# A nanobody against a DUF2750 domain-containing protein

The target is a DUF2750 domain-containing protein from Gammaproteobacteria.

Target sequence: MATSNETRWELFVQEVAEHGLVWTIEKDGQFVTSNNRHGTKCFPWWSSRERVIAQINQVPAYTGYIQSGYEWRTFLDEWVPSLRQAKCLLGVNYSGKTNVGLDLPIDEVINAVKMARSNLG

Starting nanobody, numbered sequentially along the chain: QVQLQESGGGLVQPGGSLRLSCAASGSNVEHLFFGWYRQPPGKQREWVATIGQRGSTRYADSVKGRFAISRDNAKNTVYLQMNDLKPEDTAVYYCNARDVLRGSWGQGTQVTVSS

Predicted starting complex, target first:
Amino acid sequence: MATSNETRWELFVQEVAEHGLVWTIEKDGQFVTSNNRHGTKCFPWWSSRERVIAQINQVPAYTGYIQSGYEWRTFLDEWVPSLRQAKCLLGVNYSGKTNVGLDLPIDEVINAVKMARSNLG
Amino acid sequence: QVQLQESGGGLVQPGGSLRLSCAASGSNVEHLFFGWYRQPPGKQREWVATIGQRGSTRYADSVKGRFAISRDNAKNTVYLQMNDLKPEDTAVYYCNARDVLRGSWGQGTQVTVSS
Repeated sequence: MATSNETRWELFVQEVAEHGLVWTIEKDGQFVTSNNRHGTKCFPWWSSRERVIAQINQVPAYTGYIQSGYEWRTFLDEWVPSLRQAKCLLGVNYSGKTNVGLDLPIDEVINAVKMARSNLG
Repeated sequence: QVQLQESGGGLVQPGGSLRLSCAASGSNVEHLFFGWYRQPPGKQREWVATIGQRGSTRYADSVKGRFAISRDNAKNTVYLQMNDLKPEDTAVYYCNARDVLRGSWGQGTQVTVSS
């Protein structure tokens, strides 16, 4: 797993654009959020199944959670409206034992992936 | 703030069918994700199916092809049609309604599949 936020971001955009899947975690009907230093809710997303499984295995707070993958279209159609209503940032490719990563506005993530997908044509 | 009331459980023979209903009341119900979960005897609660606010559906592998989740937003009701029931489907079935921050559970309805 990359150690810089630039690498986390670059890989997220590339992998989502190429594979059309985003991943999060859930346990017993509940999702997980964190707060950034300003108190804003951050909802975590990973760009591959392997990345999310690595975090489940090494982050104690994620014990008992399972990975859930969604097609990009489903993410846009179903998740984005709910994430906007909750005023969440997206936590992008959190990694390592300290579970650190990049927290970005929803529209920045959407626009970057849309641009990358159009360039794959 | 969202209240959920399940109904439709009961005793059924293997191969039979049941339709569960989950009536939801409260604000912004049409914008919620709904799911069915079940707790078999002596086991932890497990996910069965989810339906999003725009109708996309997902199913656990163990129920694909046999169960169908649907929603009627005019009635604020979510359904689980269960066909070809098997003894391993015996469980208390719970309706869940949630947004990305919070979730609510119903009290559950018992489904027993036995000859």

Every structure and every change in binding here comes from a computer prediction, with nothing measured at the bench.

## CDR2 and its neighbours

We begin in the binder's CDR2 with Gln53Tyr + Arg58Tyr. The backbone of Gln53 hydrogen-bonds to the target's Glu78, and Arg58 rests on the target's Tyr70. The modelled interaction gets weaker. Tyr58 adds hydrogen bonds to the target's Thr74 and Glu71 backbone, but the binder's Arg45 loses its salt bridge to the target's Asp28, which may outweigh them. We keep the starting design as the current lead.

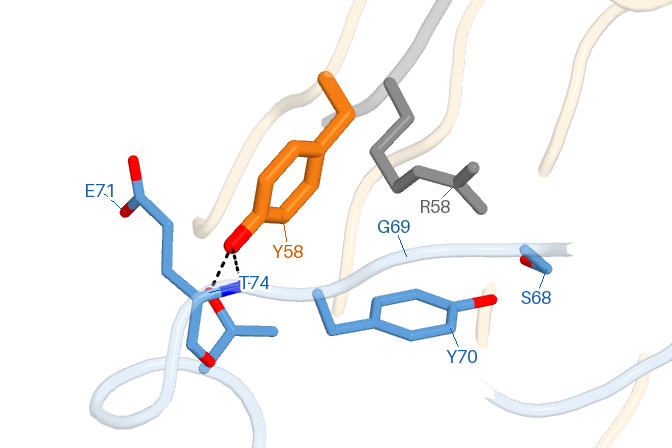
Arg58Tyr near the target's Tyr70, Glu71 and Thr74, with the old side chain gray, the new one orange and target residues blue. Here and below, any dashes link polar atoms that lie close in one sampled model; the text goes by what most predictions agree on, which may be fewer bonds.

Next comes Gly52Asp + Arg98Ser. Gly52 only grazes the target's Glu78, while Arg98, in CDR3, lies against the target's Gly29 and Phe31. This is a large predicted loss, and the mutant cannot be placed reliably on the target. An acid beside Glu78 could be repelled, and serine lacks arginine's reach, so either change may be responsible.

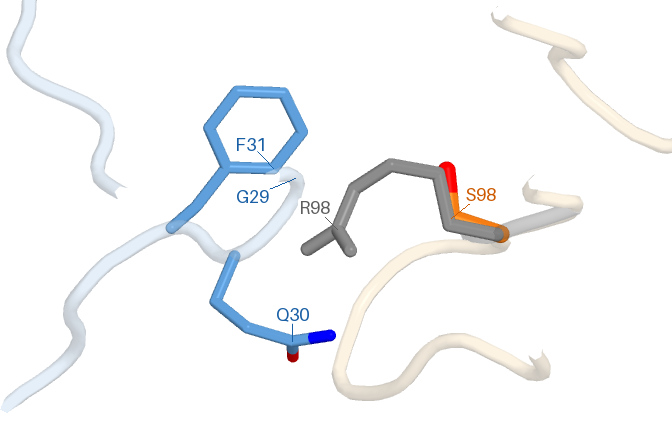
Arg98Ser, overlaid on the earlier pose, by the target's Gly29, Gln30 and Phe31.

Now take Gly55Ser alone, where the backbone hydrogen-bonds to the target's Glu78. The modelled interaction hardly moves, so the lead stands. Serine keeps that bond, which needs no particular side chain.

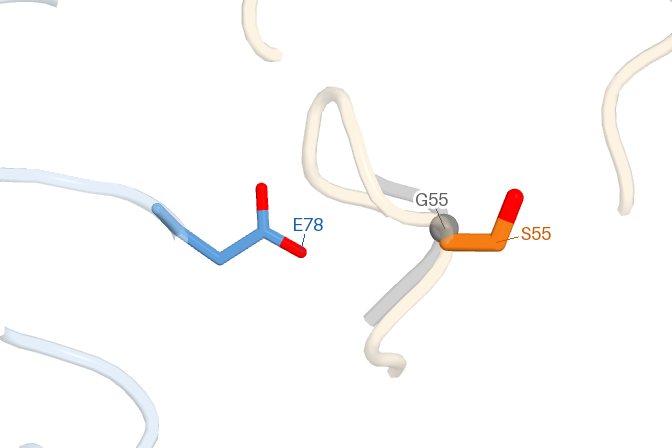
Gly55Ser beside the target's Glu78.

In Ser56Thr + Val100Pro, the serine hydrogen-bonds to the target's Glu78, and the CDR3 valine sits among the target's Phe43, Trp79, Ser82 and Leu83. We see neither a predicted gain nor a loss, and keep neither change. Threonine preserves the hydroxyl's bond, and proline trades Trp79 for Ala86, so the chemistry stays similar.

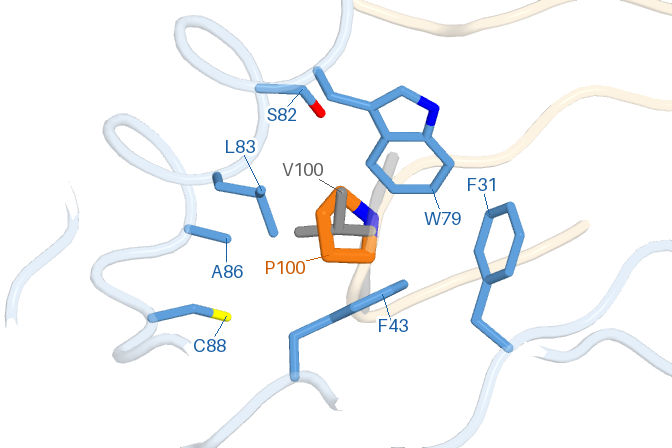
Val100Pro among the target's Phe43, Trp79, Ser82, Leu83 and Ala86.

The next mutant is Gly52Leu + Arg54Lys. Gly52 has just its glancing contact, and Arg54 lies along the target's Asp77 and Glu78. The modelled interaction gets stronger, and this becomes the current lead. Leu52 packs against the target's Tyr70 and Glu78, while Lys54 keeps a positive charge near the acids. Leucine plausibly fills empty space, though the two changes are not tested apart.

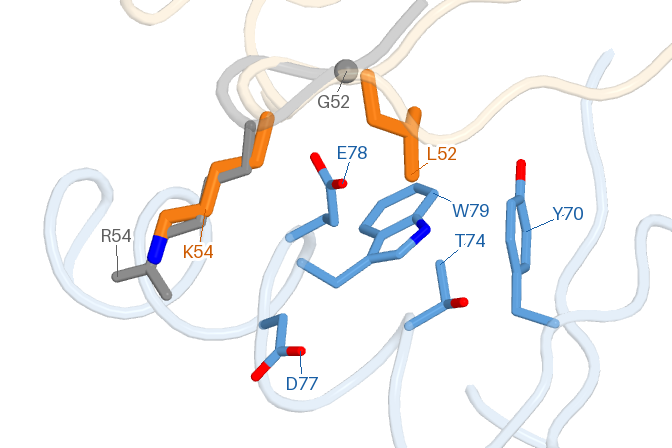
Gly52Leu and Arg54Lys near the target's Tyr70, Asp77 and Glu78.

## The loops along the target's helix

Consider His31Tyr + Val100Pro. His31, in CDR1, just brushes the target's Ser82, and Val100 occupies the largely hydrophobic patch by the target's Phe43 and Leu83. The result is a predicted gain, and we carry both forward. Tyr31 lies along the target's Pro81, Ser82 and Gln85, while Pro100 again reaches Ala86. The larger ring may cover the helix better, and proline may stiffen CDR3.

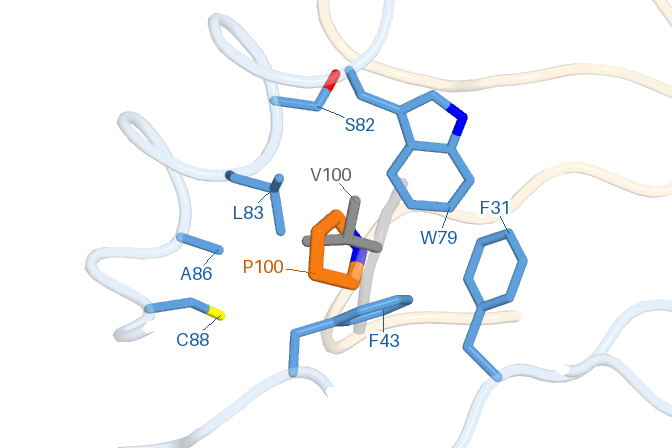
Val100Pro facing the target's Phe43, Ser82, Leu83 and Ala86.

With Phe33Leu + Gly55Asp, we alter a CDR1 ring touching the target's Phe31, Glu78 and Trp79, and the glycine bonded to Glu78. The modelled interaction gets much weaker. Leu33 retains only Trp79, and Asp55 scarcely meets Glu78. Lost aromatic packing and repulsion between acids are both plausible causes.

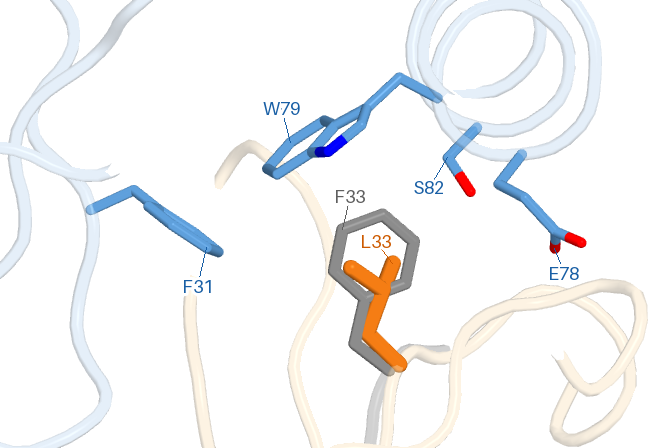
Phe33Leu by the target's Phe31, Glu78 and Trp79.

Then we have Tyr31His + Arg98Lys. Tyr31 covers the target's helix, and in this lead Arg98 forms a salt bridge with the target's Glu26. A predicted loss follows. Histidine gives up most of the helix contact, and lysine, though still positive, misses the salt bridge. Either could matter.

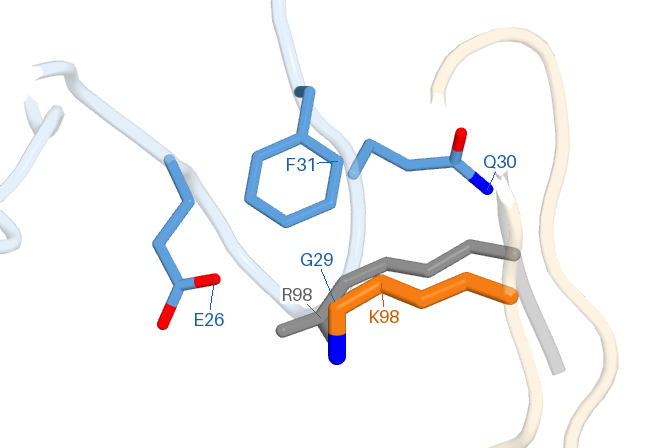
Arg98Lys near the target's Glu26, Gly29 and Phe31.

Gln53Leu is a single change, at a residue that touches the target's Pro81 and bonds to Glu78 through its backbone. Here the modelled interaction strengthens, giving us a new lead. Leu53 keeps the bond and packs against Glu78, Pro81 and Ser82. A nonpolar side chain of this length seems to fit that face of the helix.

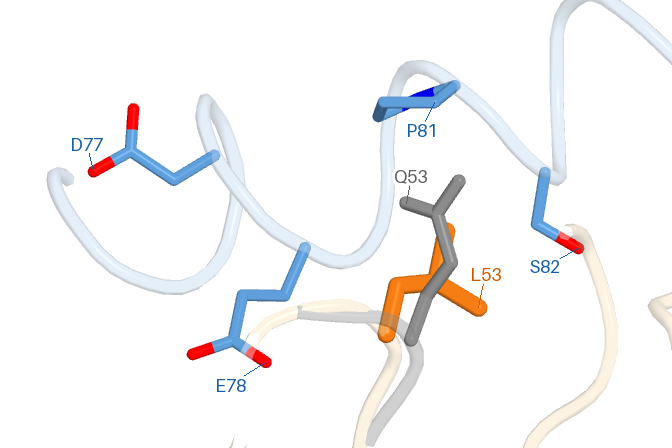
Gln53Leu against the target's Glu78, Pro81 and Ser82.

What about Phe33Leu + Pro100Glu? Phe33 now touches the target's Ser82 as well, and Pro100 nestles against the target's Phe43, Ser82, Leu83 and Ala86. The predicted loss is large, with no dependable binding pose. Burying a charge there would be costly, but Leu33 has also appeared in an earlier large loss.

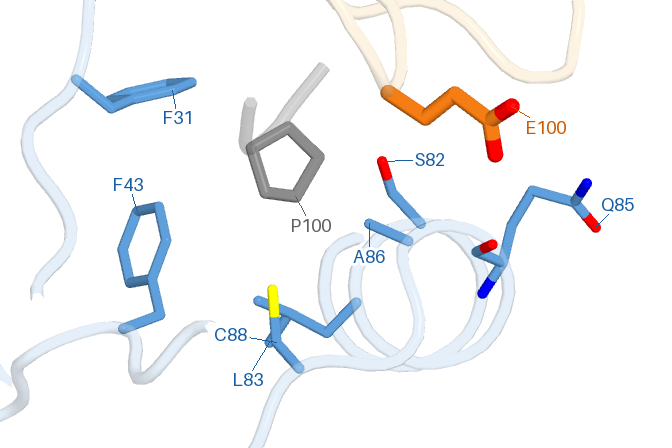
Pro100Glu, overlaid on the earlier pose, near the target's Phe43, Leu83 and Ala86.

We turn to Ser56Asn + Asn96Thr. The serine's hydroxyl bonds to the target's Glu78, and Asn96, at the base of CDR3, touches the target's Gly29. The modelled interaction weakens sharply. Asn56 keeps the backbone bond but not the side-chain one, and Thr96 has no lasting contact. These small differences do not readily explain so large a drop.

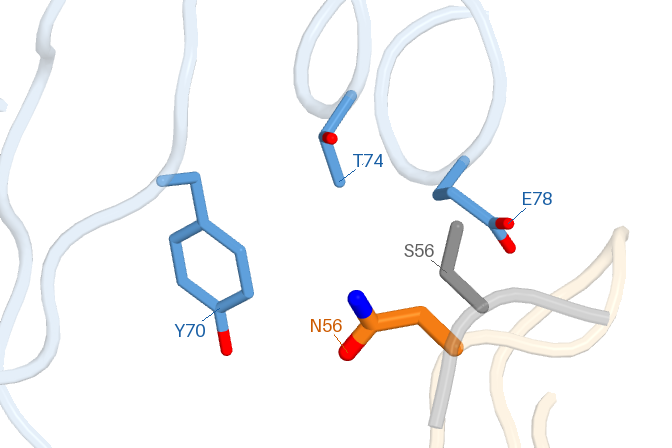
Ser56Asn near the target's Tyr70, Thr74 and Glu78.

Leu53Val + Pro100Val alters the leucine on the target's Pro81 and Ser82, and the proline by the target's Ala86. This brings a large predicted loss. Val53 no longer reaches Pro81 or Ser82, probably because it is shorter, and Val100 exchanges Ala86 for Trp79.

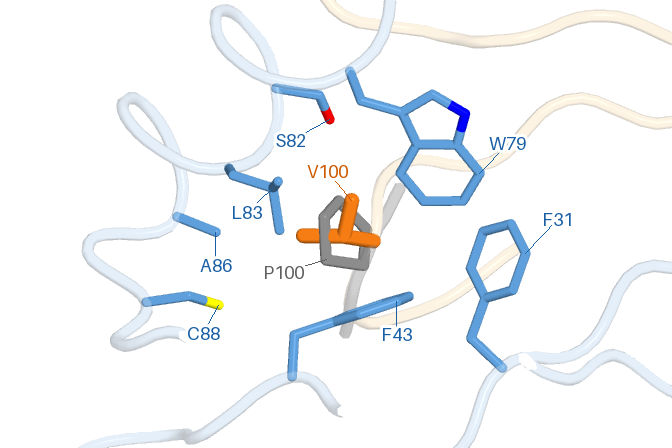
Pro100Val among the target's Phe43, Trp79, Leu83 and Ala86.

In Lys54Arg + Ser56Phe, the lysine lies on the target's Asp77 and Glu78, and the serine bonds to Glu78. The modelled interaction is essentially unchanged, and the lead stays. Arg54 makes the same contacts as lysine. Phe56 gives up the hydroxyl's bond but packs on the target's Tyr70, Thr74 and Glu78, perhaps an even trade.

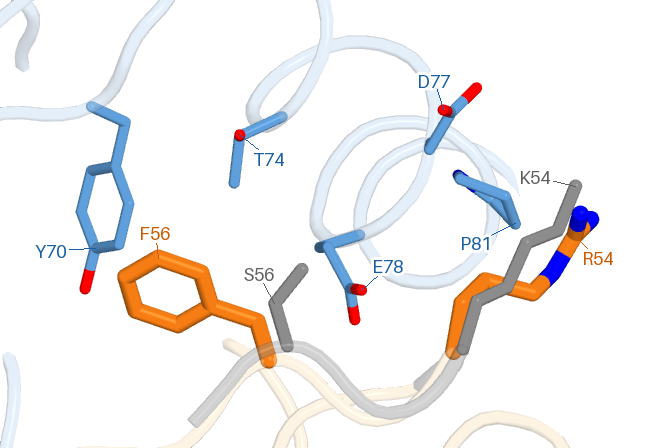
Lys54Arg and Ser56Phe by the target's Tyr70, Thr74, Asp77 and Glu78.

## CDR3 and the edges of the interface

Our next mutant is Arg58Thr + Pro100Asn. Arg58 touches the target's Tyr70 and bonds to its Gly69 backbone, while Pro100 fills the hydrophobic patch. The modelled interaction is far weaker, and no trustworthy pose emerges. A polar amide may suit that patch poorly, although shortening Arg58 could also contribute.

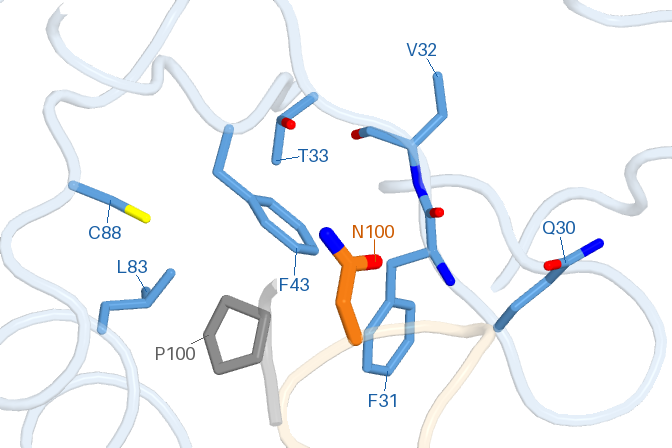
Pro100Asn, overlaid on the earlier pose, near the target's Phe31, Phe43 and Leu83.

Tyr31Leu + Asn96Ser replaces the ring on the target's Pro81, Ser82 and Gln85, and the asparagine on the target's Gly29. We get a large predicted loss. Leu31 keeps most of the helix contacts, but Ser96 lets go of Gly29, as does the binder's Tyr37. Both replacements of Asn96 accompany large losses, which suggests a role for it without isolating one.

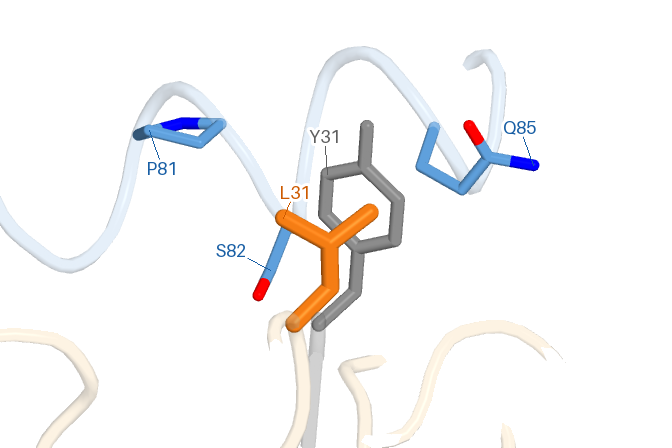
Tyr31Leu along the target's Pro81, Ser82 and Gln85.

Now for Arg98Met by itself. The arginine pairs with the target's Glu26 and lies across its Gly29 and Phe31. The modelled interaction gets weaker. Methionine holds only Phe31. Since lysine also misses Glu26, arginine's reach and hydrogen-bonding head probably matter along with its charge.

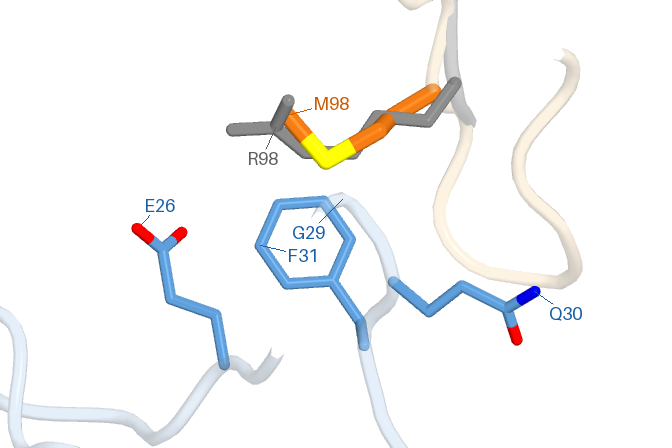
Arg98Met near the target's Glu26, Gly29 and Phe31.

Gly55His + Leu101Arg takes the glycine bonded to the target's Glu78 and a CDR3 leucine touching the target's Lys41 and Ala86. Predicted binding stays about level, so neither is adopted. His55 keeps the backbone bond. Arg101 retains leucine's contacts and adds a bond to the Ala86 backbone, perhaps offset by placing a positive charge beside Lys41.

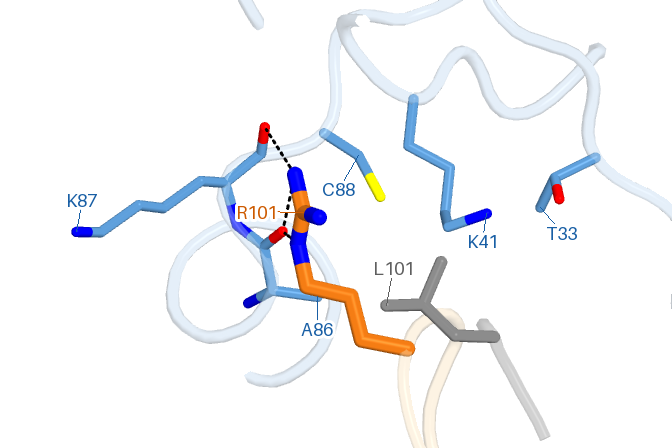
Leu101Arg by the target's Lys41 and Ala86.

Next, Pro100Val comes alone, replacing the proline on the target's Phe43, Ser82, Leu83 and Ala86. It is a predicted loss. Valine again touches Trp79 in place of Ala86. Proline therefore helps in this lead, possibly by holding the loop's shape, although it brought no net gain alongside Ser56Thr in the starting design.

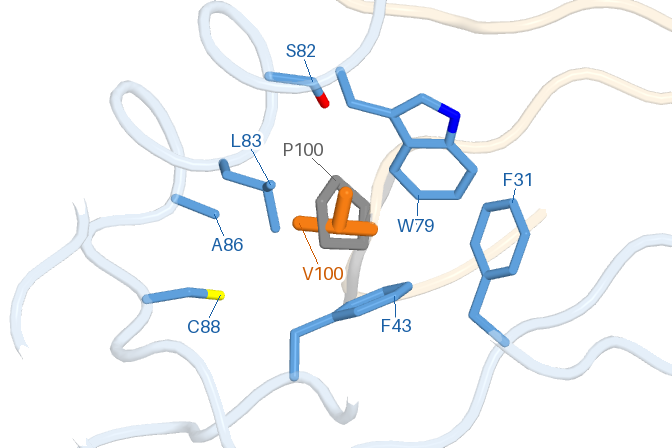
Pro100Val near the target's Trp79, Ser82, Leu83 and Ala86.

Take Gly55Ser + Leu101Phe, again at the glycine on the target's Glu78 and the leucine on its Lys41 and Ala86. The modelled interaction gets stronger, and both changes are kept. Ser55 adds a side-chain bond to Glu78, and Phe101 extends to the target's Thr33, Cys42, Phe43 and Cys88. The ring's wider packing is an appealing explanation, since Gly55Ser was neutral earlier, but that test used a different background.

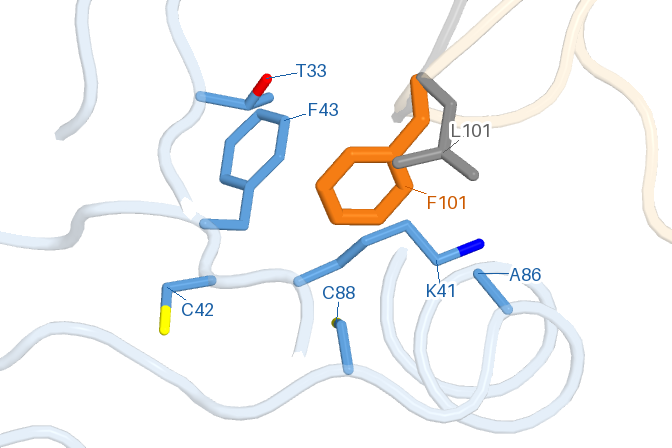
Leu101Phe among the target's Thr33, Lys41, Cys42, Phe43, Ala86 and Cys88.

## The interface as a whole

That mutant is the best design overall, carrying His31Tyr + Gly52Leu + Gln53Leu + Arg54Lys + Gly55Ser + Val100Pro + Leu101Phe. Its interface is confidently modelled, with a large predicted gain over the start.

Final nanobody: QVQLQESGGGLVQPGGSLRLSCAASGSNVEYLFFGWYRQPPGKQREWVATILLKSSTRYADSVKGRFAISRDNAKNTVYLQMNDLKPEDTAVYYCNARDPFRGSWGQGTQVTVSS

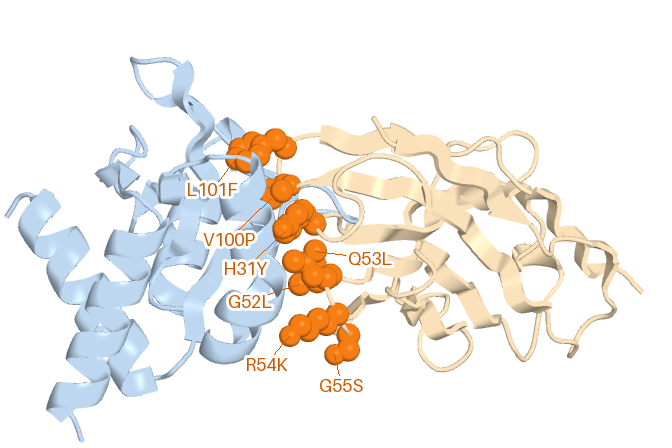
The final complex, with the target pale blue, the binder pale orange and side chains that differ from the start as orange spheres.

So what does this target want? The predictions favor a CDR2 whose backbone, from 53 to 56, hydrogen-bonds to the target's Glu78. Around those bonds, they favor leucine at binder positions 52 and 53 and accept lysine or arginine at 54. Positions 55 and 56 carry serine but tolerate some larger side chains. In CDR1, the favored designs have aromatic rings: Tyr31 on the target's Pro81 and Gln85, and Phe33 against its Phe31 and Trp79.

In CDR3, the predictions favor proline at 100 and phenylalanine at 101, covering the patch around the target's Phe43, Leu83 and Cys88. They also favor keeping Arg98 on the target's Phe31. In the final model it bonds to the target's Gln30, while the binder's Arg58 pairs with Glu26.

The predictions argue against acids facing the target's Glu78, charged or polar side chains at binder position 100, smaller residues at 31, 33 and 53, and replacing Asn96 or Arg98. Most of those warnings come from paired changes, so they are less certain than the single-change evidence for Leu53, Arg98 and Pro100.